# Mutational analysis of a nanobody designed against a HIT family protein

The target was a HIT family protein from Paenibacillaceae.

Target sequence: MNPNNCFYCTEEYKDYMKEVAILAHSRVYLNNEQEYPGRCYVVLDIHKTELFQLDDEKLAGYMKDVAKVAQAIQHVFSPDKINYAVYGDIDSHIHFHLVPKTRAGKMWGWPFELTGEEGKKKFLTEEQYQSIIDKLKAHL

Starting nanobody, numbered sequentially along the chain: QVQLVETGGGLVQPGGSLRLSCTASGFTFSKKLMTWYRQAPGKQRELVAVISAIDGSPNYTDSVRGRFTISRDNTKNMVYLQMNSLKPEDTAVYYCNVGVSDSWGQGTQVTVSS

Predicted starting complex, target first:
């Protein structure tokens, strides 16, 4: 995927997620859809499409950013576990999904699943999004 | 071919100010997110600030928020970084970048020391 058509490089993501912060090697977003409360994306700052394209120092720095965001999510949402996932079939620009889960919640013990059904999607008010963003930023 | 030219660096006392400029060519500037990075000696290049092409909204790393201001002028294909209340830890080579690409200019040196 070249940068001119990339979801993250062309800023198409603005319709689907809220800006939380920028870190040394990444941009951090809160997903608009919140079936998993606190679900965030940690998007690599540069356009690379495979982890092996990063030199050792860049890779380590990026993973430290991922860990910082996970820790912020832990402080704000107190999940029982955070799932970390990288796909890239559609949007190949490297990004991590950070998916907080609870033992009594969806897909415990299994990979997380994004519902396609409209009635199961969960959207918040702008005030609720801003409150979450402020709390996450306080721990970044 | 993308070309990025950073200017405006220099030696300044702690608490001082500098304004960095970046001239960009070889792409459609008005449609590209623009960024500033910095690289201190012995460290990796790191994000400092970004500015959206869509709505002009800026964002900053926590270490510079409230002290630095990123802006852009689409008529001149320029991006700027106003740096106020400079600290010794701001000493670095500063680079602008187009979107989130891996193309770099030569940078401009900022040195904050008494």
């Amino acid at each position: 995927m070249n940068p001119n058509n990339c979801f993250y490089c062309t800023e198409e993501y603005k319709d689907y997620m809220k800006e939380v912060a920028i870190l040394a090697h990444s941009r951090v977003y809160l997903n608009n859809e919140q079936e998993y409360p606190g679900r965030c994306y940690v998007v690599l700052d540069i356009h690379k499409t495979e982890l092996f394209q990063l030199d050792d120092e860049k890779l380590a720095g990026y993973m430290k950013d991922v860990a910082k965001v996970a820790q912020a999510i832990q402080h704000v949402f107190s999940p029982d576990k955070i799932n970390y996932a990288v796909y890239g079939d559609i949007d190949s620009h490297i990004h991590f999904h950070l998916v907080p889960k609870t033992r009594a919640g969806k897909m415990w013990g299994w990979p997380f699943e994004l519902t396609g059904e409209e009635g199961k999607k969960k959207f918040l008010t702008e005030e609720q999004y801003q409150s979450i963003i402020d709390k996450l930023k306080a721990h970044l | 071919q993308v070309q990025l030219v950073e200017t405006g660096g220099g030696l300044v006392q702690p608490g001082g100010s500098l304004r960095l400029s970046c001239t960009a060519s070889g792409f459609t500037f008005s449609k590209k997110l623009m960024t500033w990075y910095r690289q201190a000696p012995g460290k990796q290049r790191e994000l400092v600030a970004v500015i959206s092409a869509i709505d002009g909204s800026p964002n900053y790393t926590d270490s510079v928020r409230g002290r630095f201001t990123i802006s852009r002028d689409n008529t001149k294909n320029m991006v700027y970084l106003q740096m106020n209340s400079l600290k010794p830890e701001d000493t670095a080579v500063y680079y602008c970048n187009v979107g989130v690409s891996d193309s770099w200019g030569q940078g401009t040196q900022v040195t904050v020391s008494s």

All structures were predicted, and every effect on binding came from a computational assessment of the interface rather than from experiment.

## 1. Position 101

The first candidate changed serine 101 to glutamine in the nanobody's CDR3, where the serine only grazed target Ile46. It ranked better than the starting design and became the parent sequence. Gln101 made equally little contact, but its neighbour Asp102 now rested against target Ile46, suggesting an indirect effect on the loop.

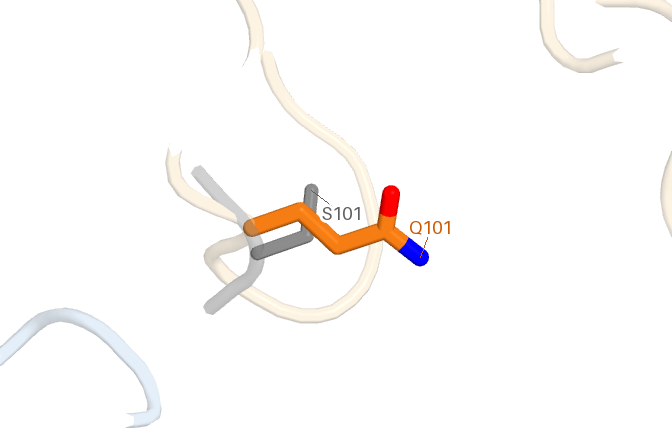
Serine 101 to glutamine is shown with the old side chain gray and the new orange; target residues, blue in other close-ups, are too distant to appear. Only one of the repeated predictions is pictured each time, with dashes for its possible hydrogen bonds; the discussion ignores those that don't recur across predictions.

## 2. Position 54

In CDR2, isoleucine 54 was mutated to asparagine. The isoleucine lay against target Glu11 and Lys14, and its backbone hydrogen-bonded to Glu11. The modelled interaction became much weaker. Asn54 kept that bond and the Lys14 contact but lost the packing on Glu11, probably because it offered too little nonpolar surface.

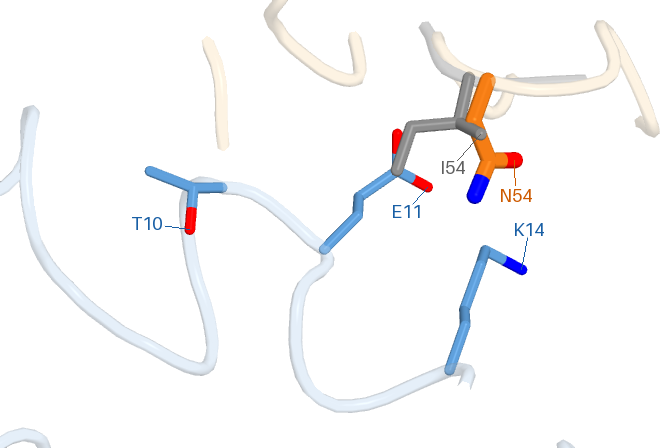
Isoleucine 54 to asparagine is shown beside target Thr10, Glu11 and Lys14.

## 3. Position 52

Mutating serine 52 to arginine replaced a CDR2 residue that hydrogen-bonded to target Glu11. The candidate scored far below the parent sequence. No reliable binding pose emerged; although arginine can pair with glutamate, it may have been too long for this site.

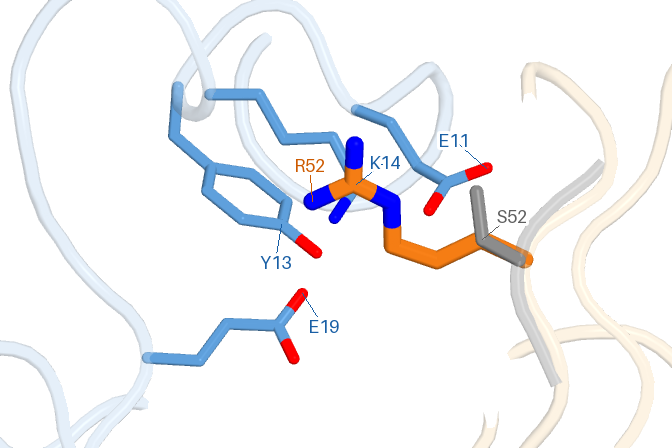
Serine 52 to arginine is overlaid on the parent pose near target Glu11, Tyr13 and Lys14.

## 4. Position 52

The same partner of target Glu11 was next changed from serine 52 to phenylalanine. This candidate also ranked far worse and could not be placed with confidence. Both replacements added bulk and removed the hydroxyl, suggesting that the site suited a small hydrogen-bond donor.

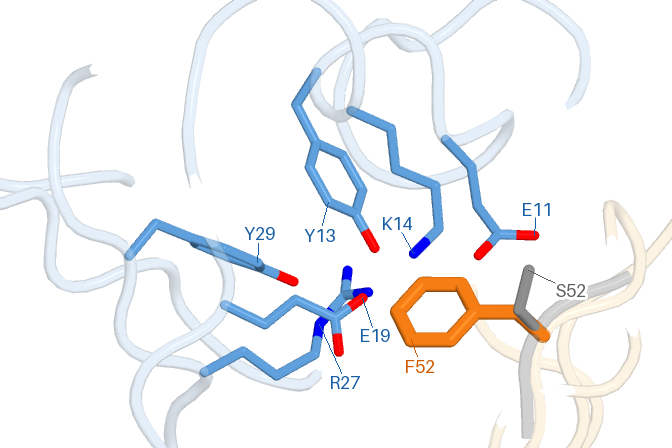
Serine 52 to phenylalanine is overlaid on the parent pose near target Glu11, Tyr13 and Tyr29.

## 5. Positions 54 and 59

Two CDR2 mutations were combined: isoleucine 54 to lysine, against target Glu11 and Lys14, and asparagine 59 to glutamine, against target Ile22. The modelled interaction grew stronger, and both were carried forward. Lys54 preserved the isoleucine's contacts and added a hydrogen bond to the backbone of target Glu11, while Gln59 reached target Glu19 as well as Ile22. Framework Gln44 lost its hydrogen bond to target His25. Longer side chains plausibly helped, although this comparison could not separate their contributions.

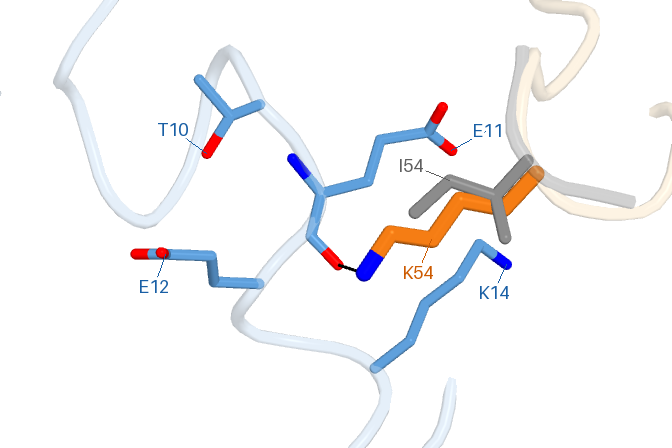
Isoleucine 54 to lysine is shown with target Glu11, Glu12 and Lys14.

## 6. Position 52

Serine 52 to arginine was retested in the new parent sequence, where the serine still hydrogen-bonded to target Glu11. Again the candidate ranked far worse. It had no dependable pose, so the altered CDR2 apparently accommodated arginine no better.

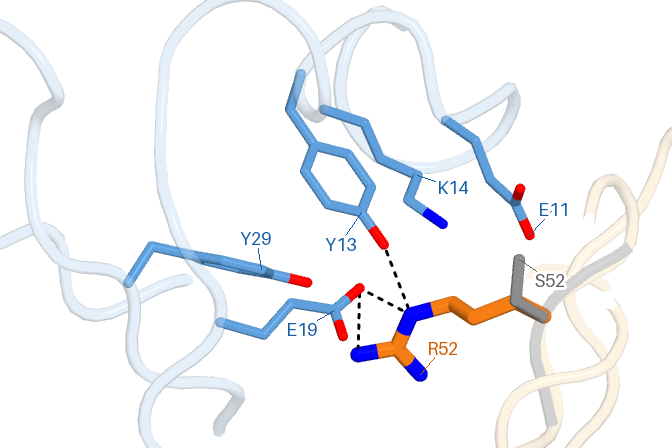
Serine 52 to arginine appears among target Glu11, Tyr13, Lys14 and Glu19.

## 7. Positions 55 and 100

This candidate paired aspartate 55 to tryptophan in CDR2 with valine 100 to histidine in CDR3. Asp55 formed a salt bridge with target Lys14; Val100 touched target Asp45 and Ile46 and shared a backbone hydrogen bond with His47. The pair scored far below the parent sequence and gave no trustworthy pose. Loss of the salt bridge, or added bulk at either site, could have been responsible.

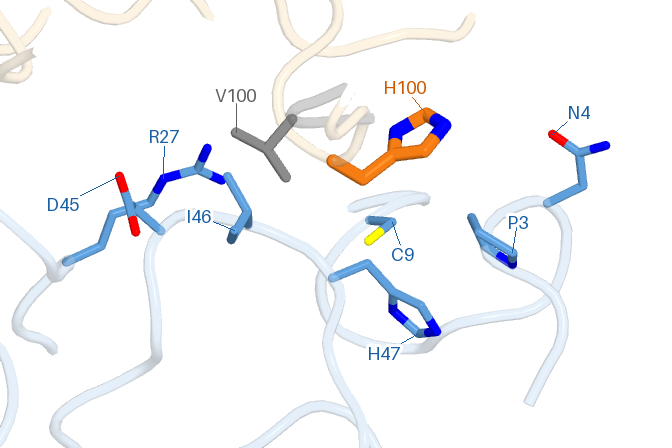
Valine 100 to histidine is shown near target Cys9, Asp45, Ile46 and His47.

## 8. Position 99

Glycine 99, a CDR3 residue without a persistent target contact, was mutated to serine. The ranking was essentially unchanged, and glycine was retained. Ser99 made a backbone hydrogen bond with target His47, while neighbouring Val100 exchanged its contacts with target Asp45 and Ile46 for one with Pro3. Gains and losses may have cancelled.

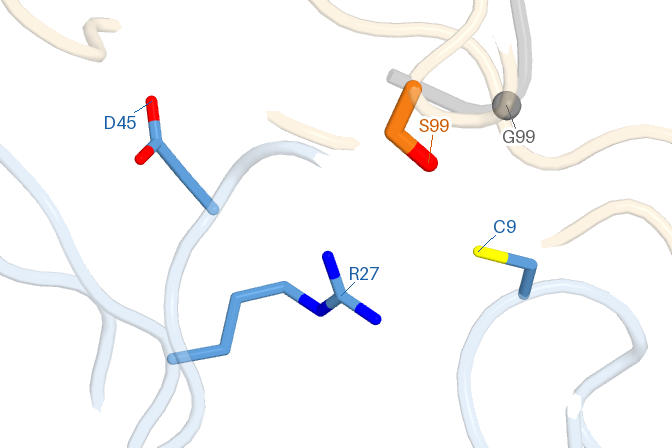
Glycine 99 to serine is shown with target Cys9, Arg27 and Asp45.

## 9. Positions 54 and 59

Lysine 54 to asparagine and glutamine 59 to isoleucine were introduced together. The lysine engaged target Glu11 and Lys14, and the glutamine target Glu19 and Ile22. The modelled interaction weakened greatly. Asn54 lost contact with Glu11, Ile59 touched target Ala21 in place of Glu19, and the binder's Asp55 lost its salt bridge. The earlier result with asparagine alone implicated position 54, without excluding a cost at 59.

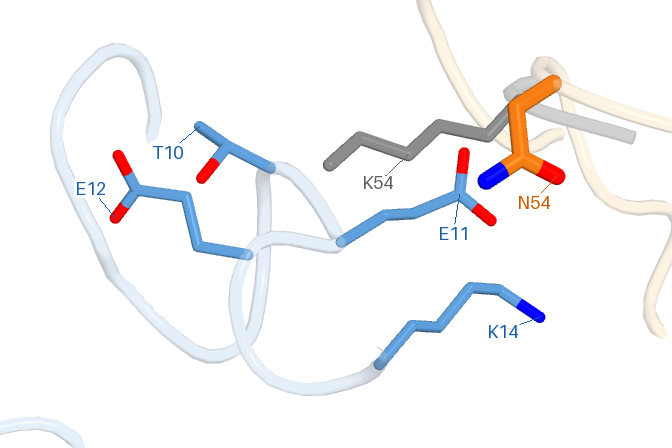
Lysine 54 to asparagine appears beside target Glu11, Glu12 and Lys14.

## 10. Position 59

Reverting glutamine 59 to asparagine shortened the side chain that spanned target Glu19 and Ile22. The candidate ranked worse. Asn59 reached only Ile22, and the binder's Lys54 traded its bond to the backbone of target Glu11 for a salt bridge with target Asp15. This single mutation showed that Gln59 contributed alongside Lys54, probably through the reach of its extra methylene group.

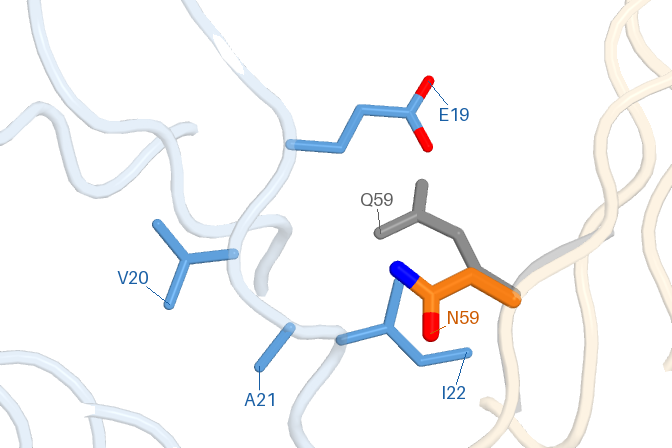
Glutamine 59 to asparagine is shown along target Glu19 to Ile22.

## 11. Positions 33 and 55

Leucine 33 to tyrosine, at a CDR1 contact with target Glu11, was combined with aspartate 55 to asparagine, at the salt bridge to target Lys14. Together they scored far below the parent sequence. Tyr33 added a contact with target Cys9, but Asn55 had no stable partner, and adjacent Lys54 lost most of its contacts. Removing the negative charge may have loosened CDR2, although the larger tyrosine could also have displaced it.

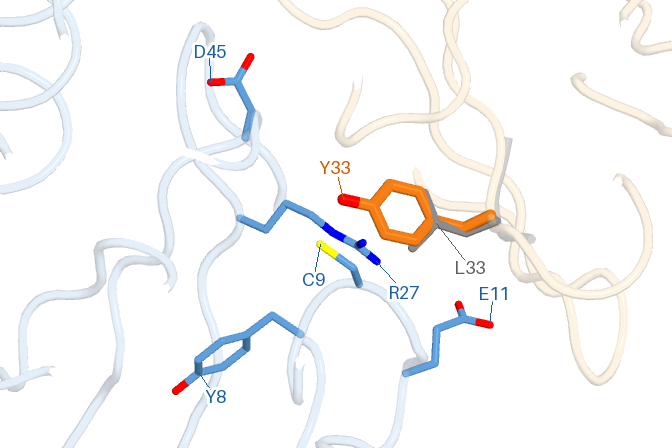
Leucine 33 to tyrosine is shown near target Tyr8, Cys9 and Glu11.

## 12. Position 54

Lysine 54, which hydrogen-bonded to target Glu11 and lay against both it and Lys14, was mutated to arginine. The candidate scored about level with the parent sequence and was not adopted. Arg54 kept these contacts and added a salt bridge to target Asp15. A long side chain packed against Glu11 therefore seemed more important than another charge pair.

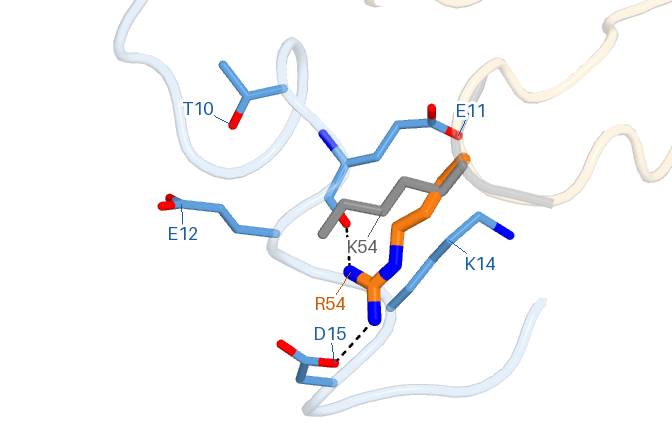
Lysine 54 to arginine appears with target Glu11, Lys14 and Asp15.

## 13. Position 100

Valine 100 to alanine trimmed the CDR3 residue that contacted target Asp45 and Ile46 and bonded to the backbone of His47. The modelled interaction became stronger, making this the new parent sequence. Ala100 kept only the backbone hydrogen bond, but the binder's Leu33 gained contact with target Cys9, and framework Leu47 with target Ala24 and Ser26. The smaller side chain may have let surrounding surfaces settle closer.

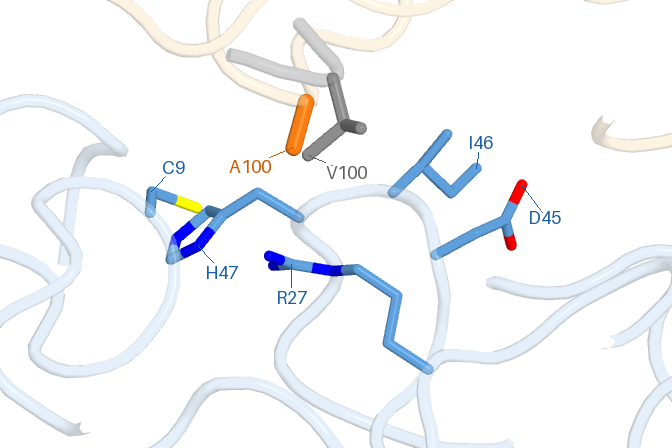
Valine 100 to alanine is shown beside target Asp45, Ile46 and His47.

## 14. Positions 32 and 102

Lysine 32 to arginine in CDR1 accompanied aspartate 102 to serine in CDR3. Lys32 hydrogen-bonded to target Asn4, while Asp102 touched target Ile46 and formed a salt bridge with Lys48. The combination ranked worse. Arg32 kept its bond and also reached target Pro3 and the Cys9 backbone, but Ser102 made no lasting contact. The lost salt bridge probably outweighed any gain, although the two effects were not separated.

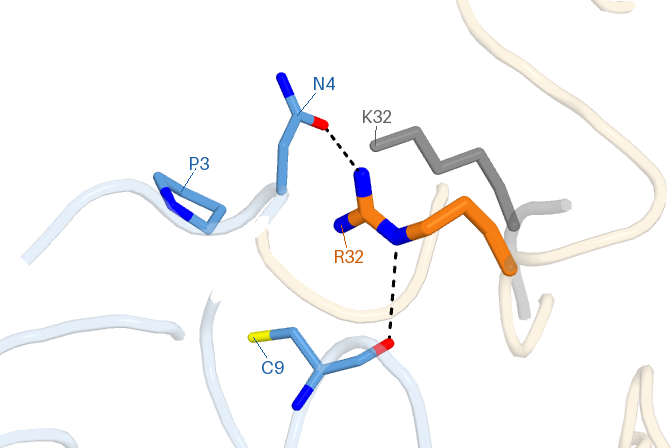
Lysine 32 to arginine is shown with target Pro3, Asn4 and Cys9.

## 15. Position 99

Glycine 99, now in marginal contact with target Pro3 and Cys9, was mutated to aspartate. This candidate scored below the parent sequence. Asp99 merely brushed Cys9, while the binder's Leu33, Gln101 and Asp102 each lost a packing contact. A carboxylate without a partner may have disturbed the loop.

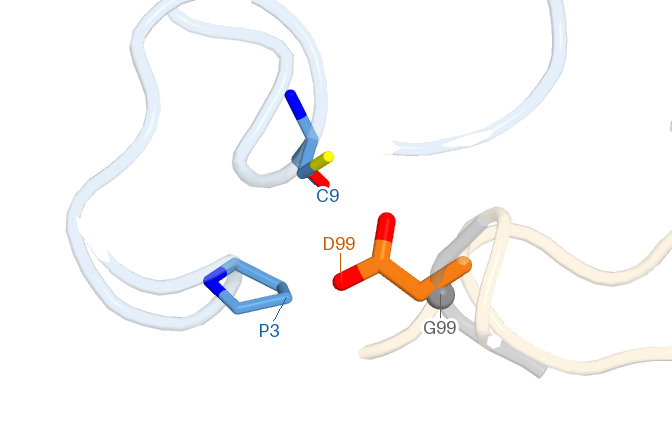
Glycine 99 to aspartate appears near target Pro3 and Cys9.

## 16. Position 99

Glycine 99 to isoleucine placed a branched hydrophobic side chain at the same light contact with target Pro3 and Cys9. The modelled interaction weakened. Ile99 reached target Arg27 and Asp45, but the binder's Leu33, Gln44 and Leu47 lost contacts with target Cys9, Lys58 and Ala24, respectively. Accommodating the bulk apparently shifted the wider interface.

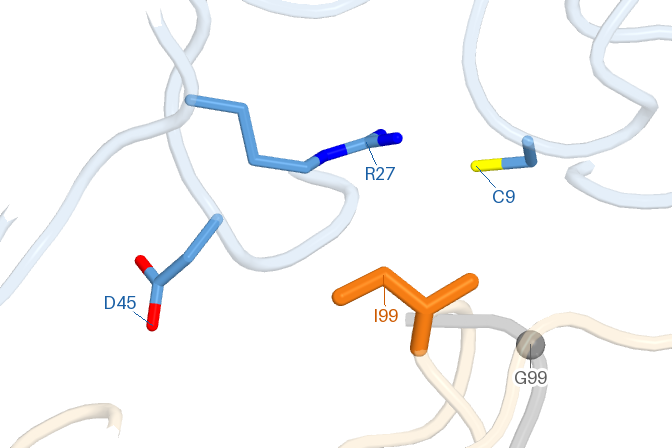
Glycine 99 to isoleucine is shown with target Cys9, Arg27 and Asp45.

## 17. Position 102

Aspartate 102, which lay against target Ile46 and paired with Lys48, was mutated to tyrosine. The candidate ranked far worse. Tyr102 found no consistent partner, and contacts from CDR1 and the framework were also lost. As with serine, the result suggested a need for negative charge opposite target Lys48.

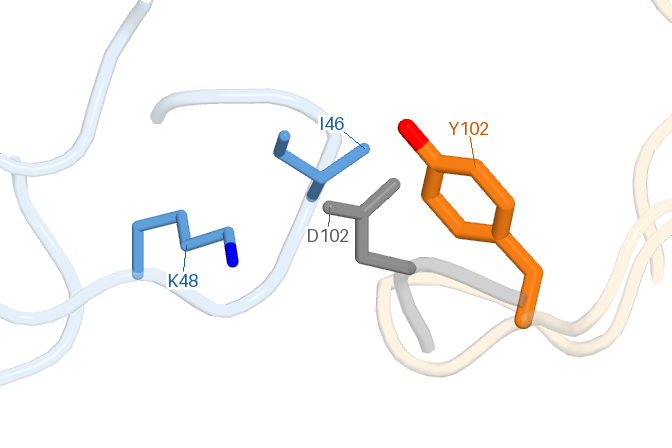
Aspartate 102 to tyrosine is shown beside target Ile46 and Lys48.

## 18. Positions 54 and 55

Lysine 54 to histidine and aspartate 55 to tryptophan replaced the adjacent CDR2 residues that held target Glu11 and Lys14. The candidate scored far below the parent sequence. Its pose was too uncertain for contacts to explain the result, but both rings may have fitted poorly, and tryptophan could not supply the salt bridge.

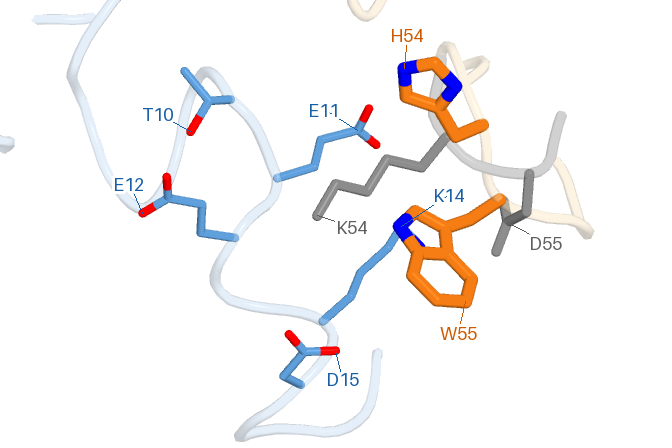
Lysine 54 to histidine and aspartate 55 to tryptophan are overlaid on the parent pose near target Glu11, Lys14 and Asp15.

## The resulting design and the target's preferences

Candidate 13 was the best overall and ranked far better than the starting design, with a confidently predicted interface. It carried serine 101 to glutamine, isoleucine 54 to lysine, asparagine 59 to glutamine and valine 100 to alanine.

Final sequence: QVQLVETGGGLVQPGGSLRLSCTASGFTFSKKLMTWYRQAPGKQRELVAVISAKDGSPQYTDSVRGRFTISRDNTKNMVYLQMNSLKPEDTAVYYCNVGAQDSWGQGTQVTVSS

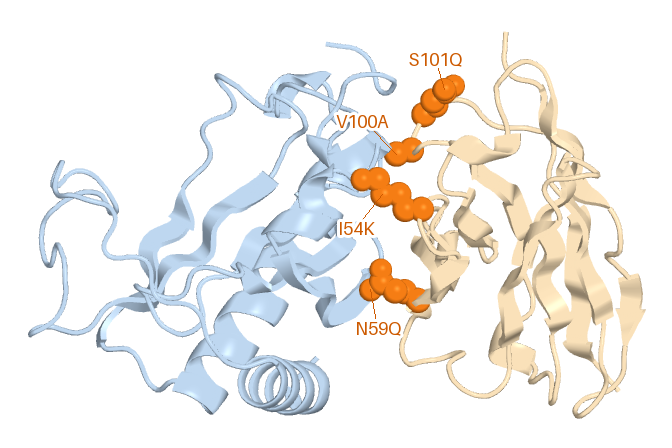
The final complex is shown with the target pale blue, the binder pale orange and the mutated side chains as orange spheres.

The predictions favored a CDR2 fitted around target Glu11 and Lys14: a small hydroxyl-bearing serine at 52, a long lysine or arginine at 54, and probably aspartate at 55, although that residue was only changed alongside others. Glutamine at 59 extended the contact to target Glu19. In CDR3 they favored glycine or serine at 99, alanine at 100, glutamine at 101 and aspartate at 102, opposite target Lys48.

CDR1 residues Lys32 and Leu33 met target Asn4, Cys9 and Glu11, while framework Tyr37, Gln44 and Leu47 engaged target Ala24, His25, Asp45 and Glu57; none of these binder positions was varied alone. The predictions argued against bulk at 52, asparagine at 54, a branched or acidic side chain at 99, and removing either aspartate that faced a target lysine.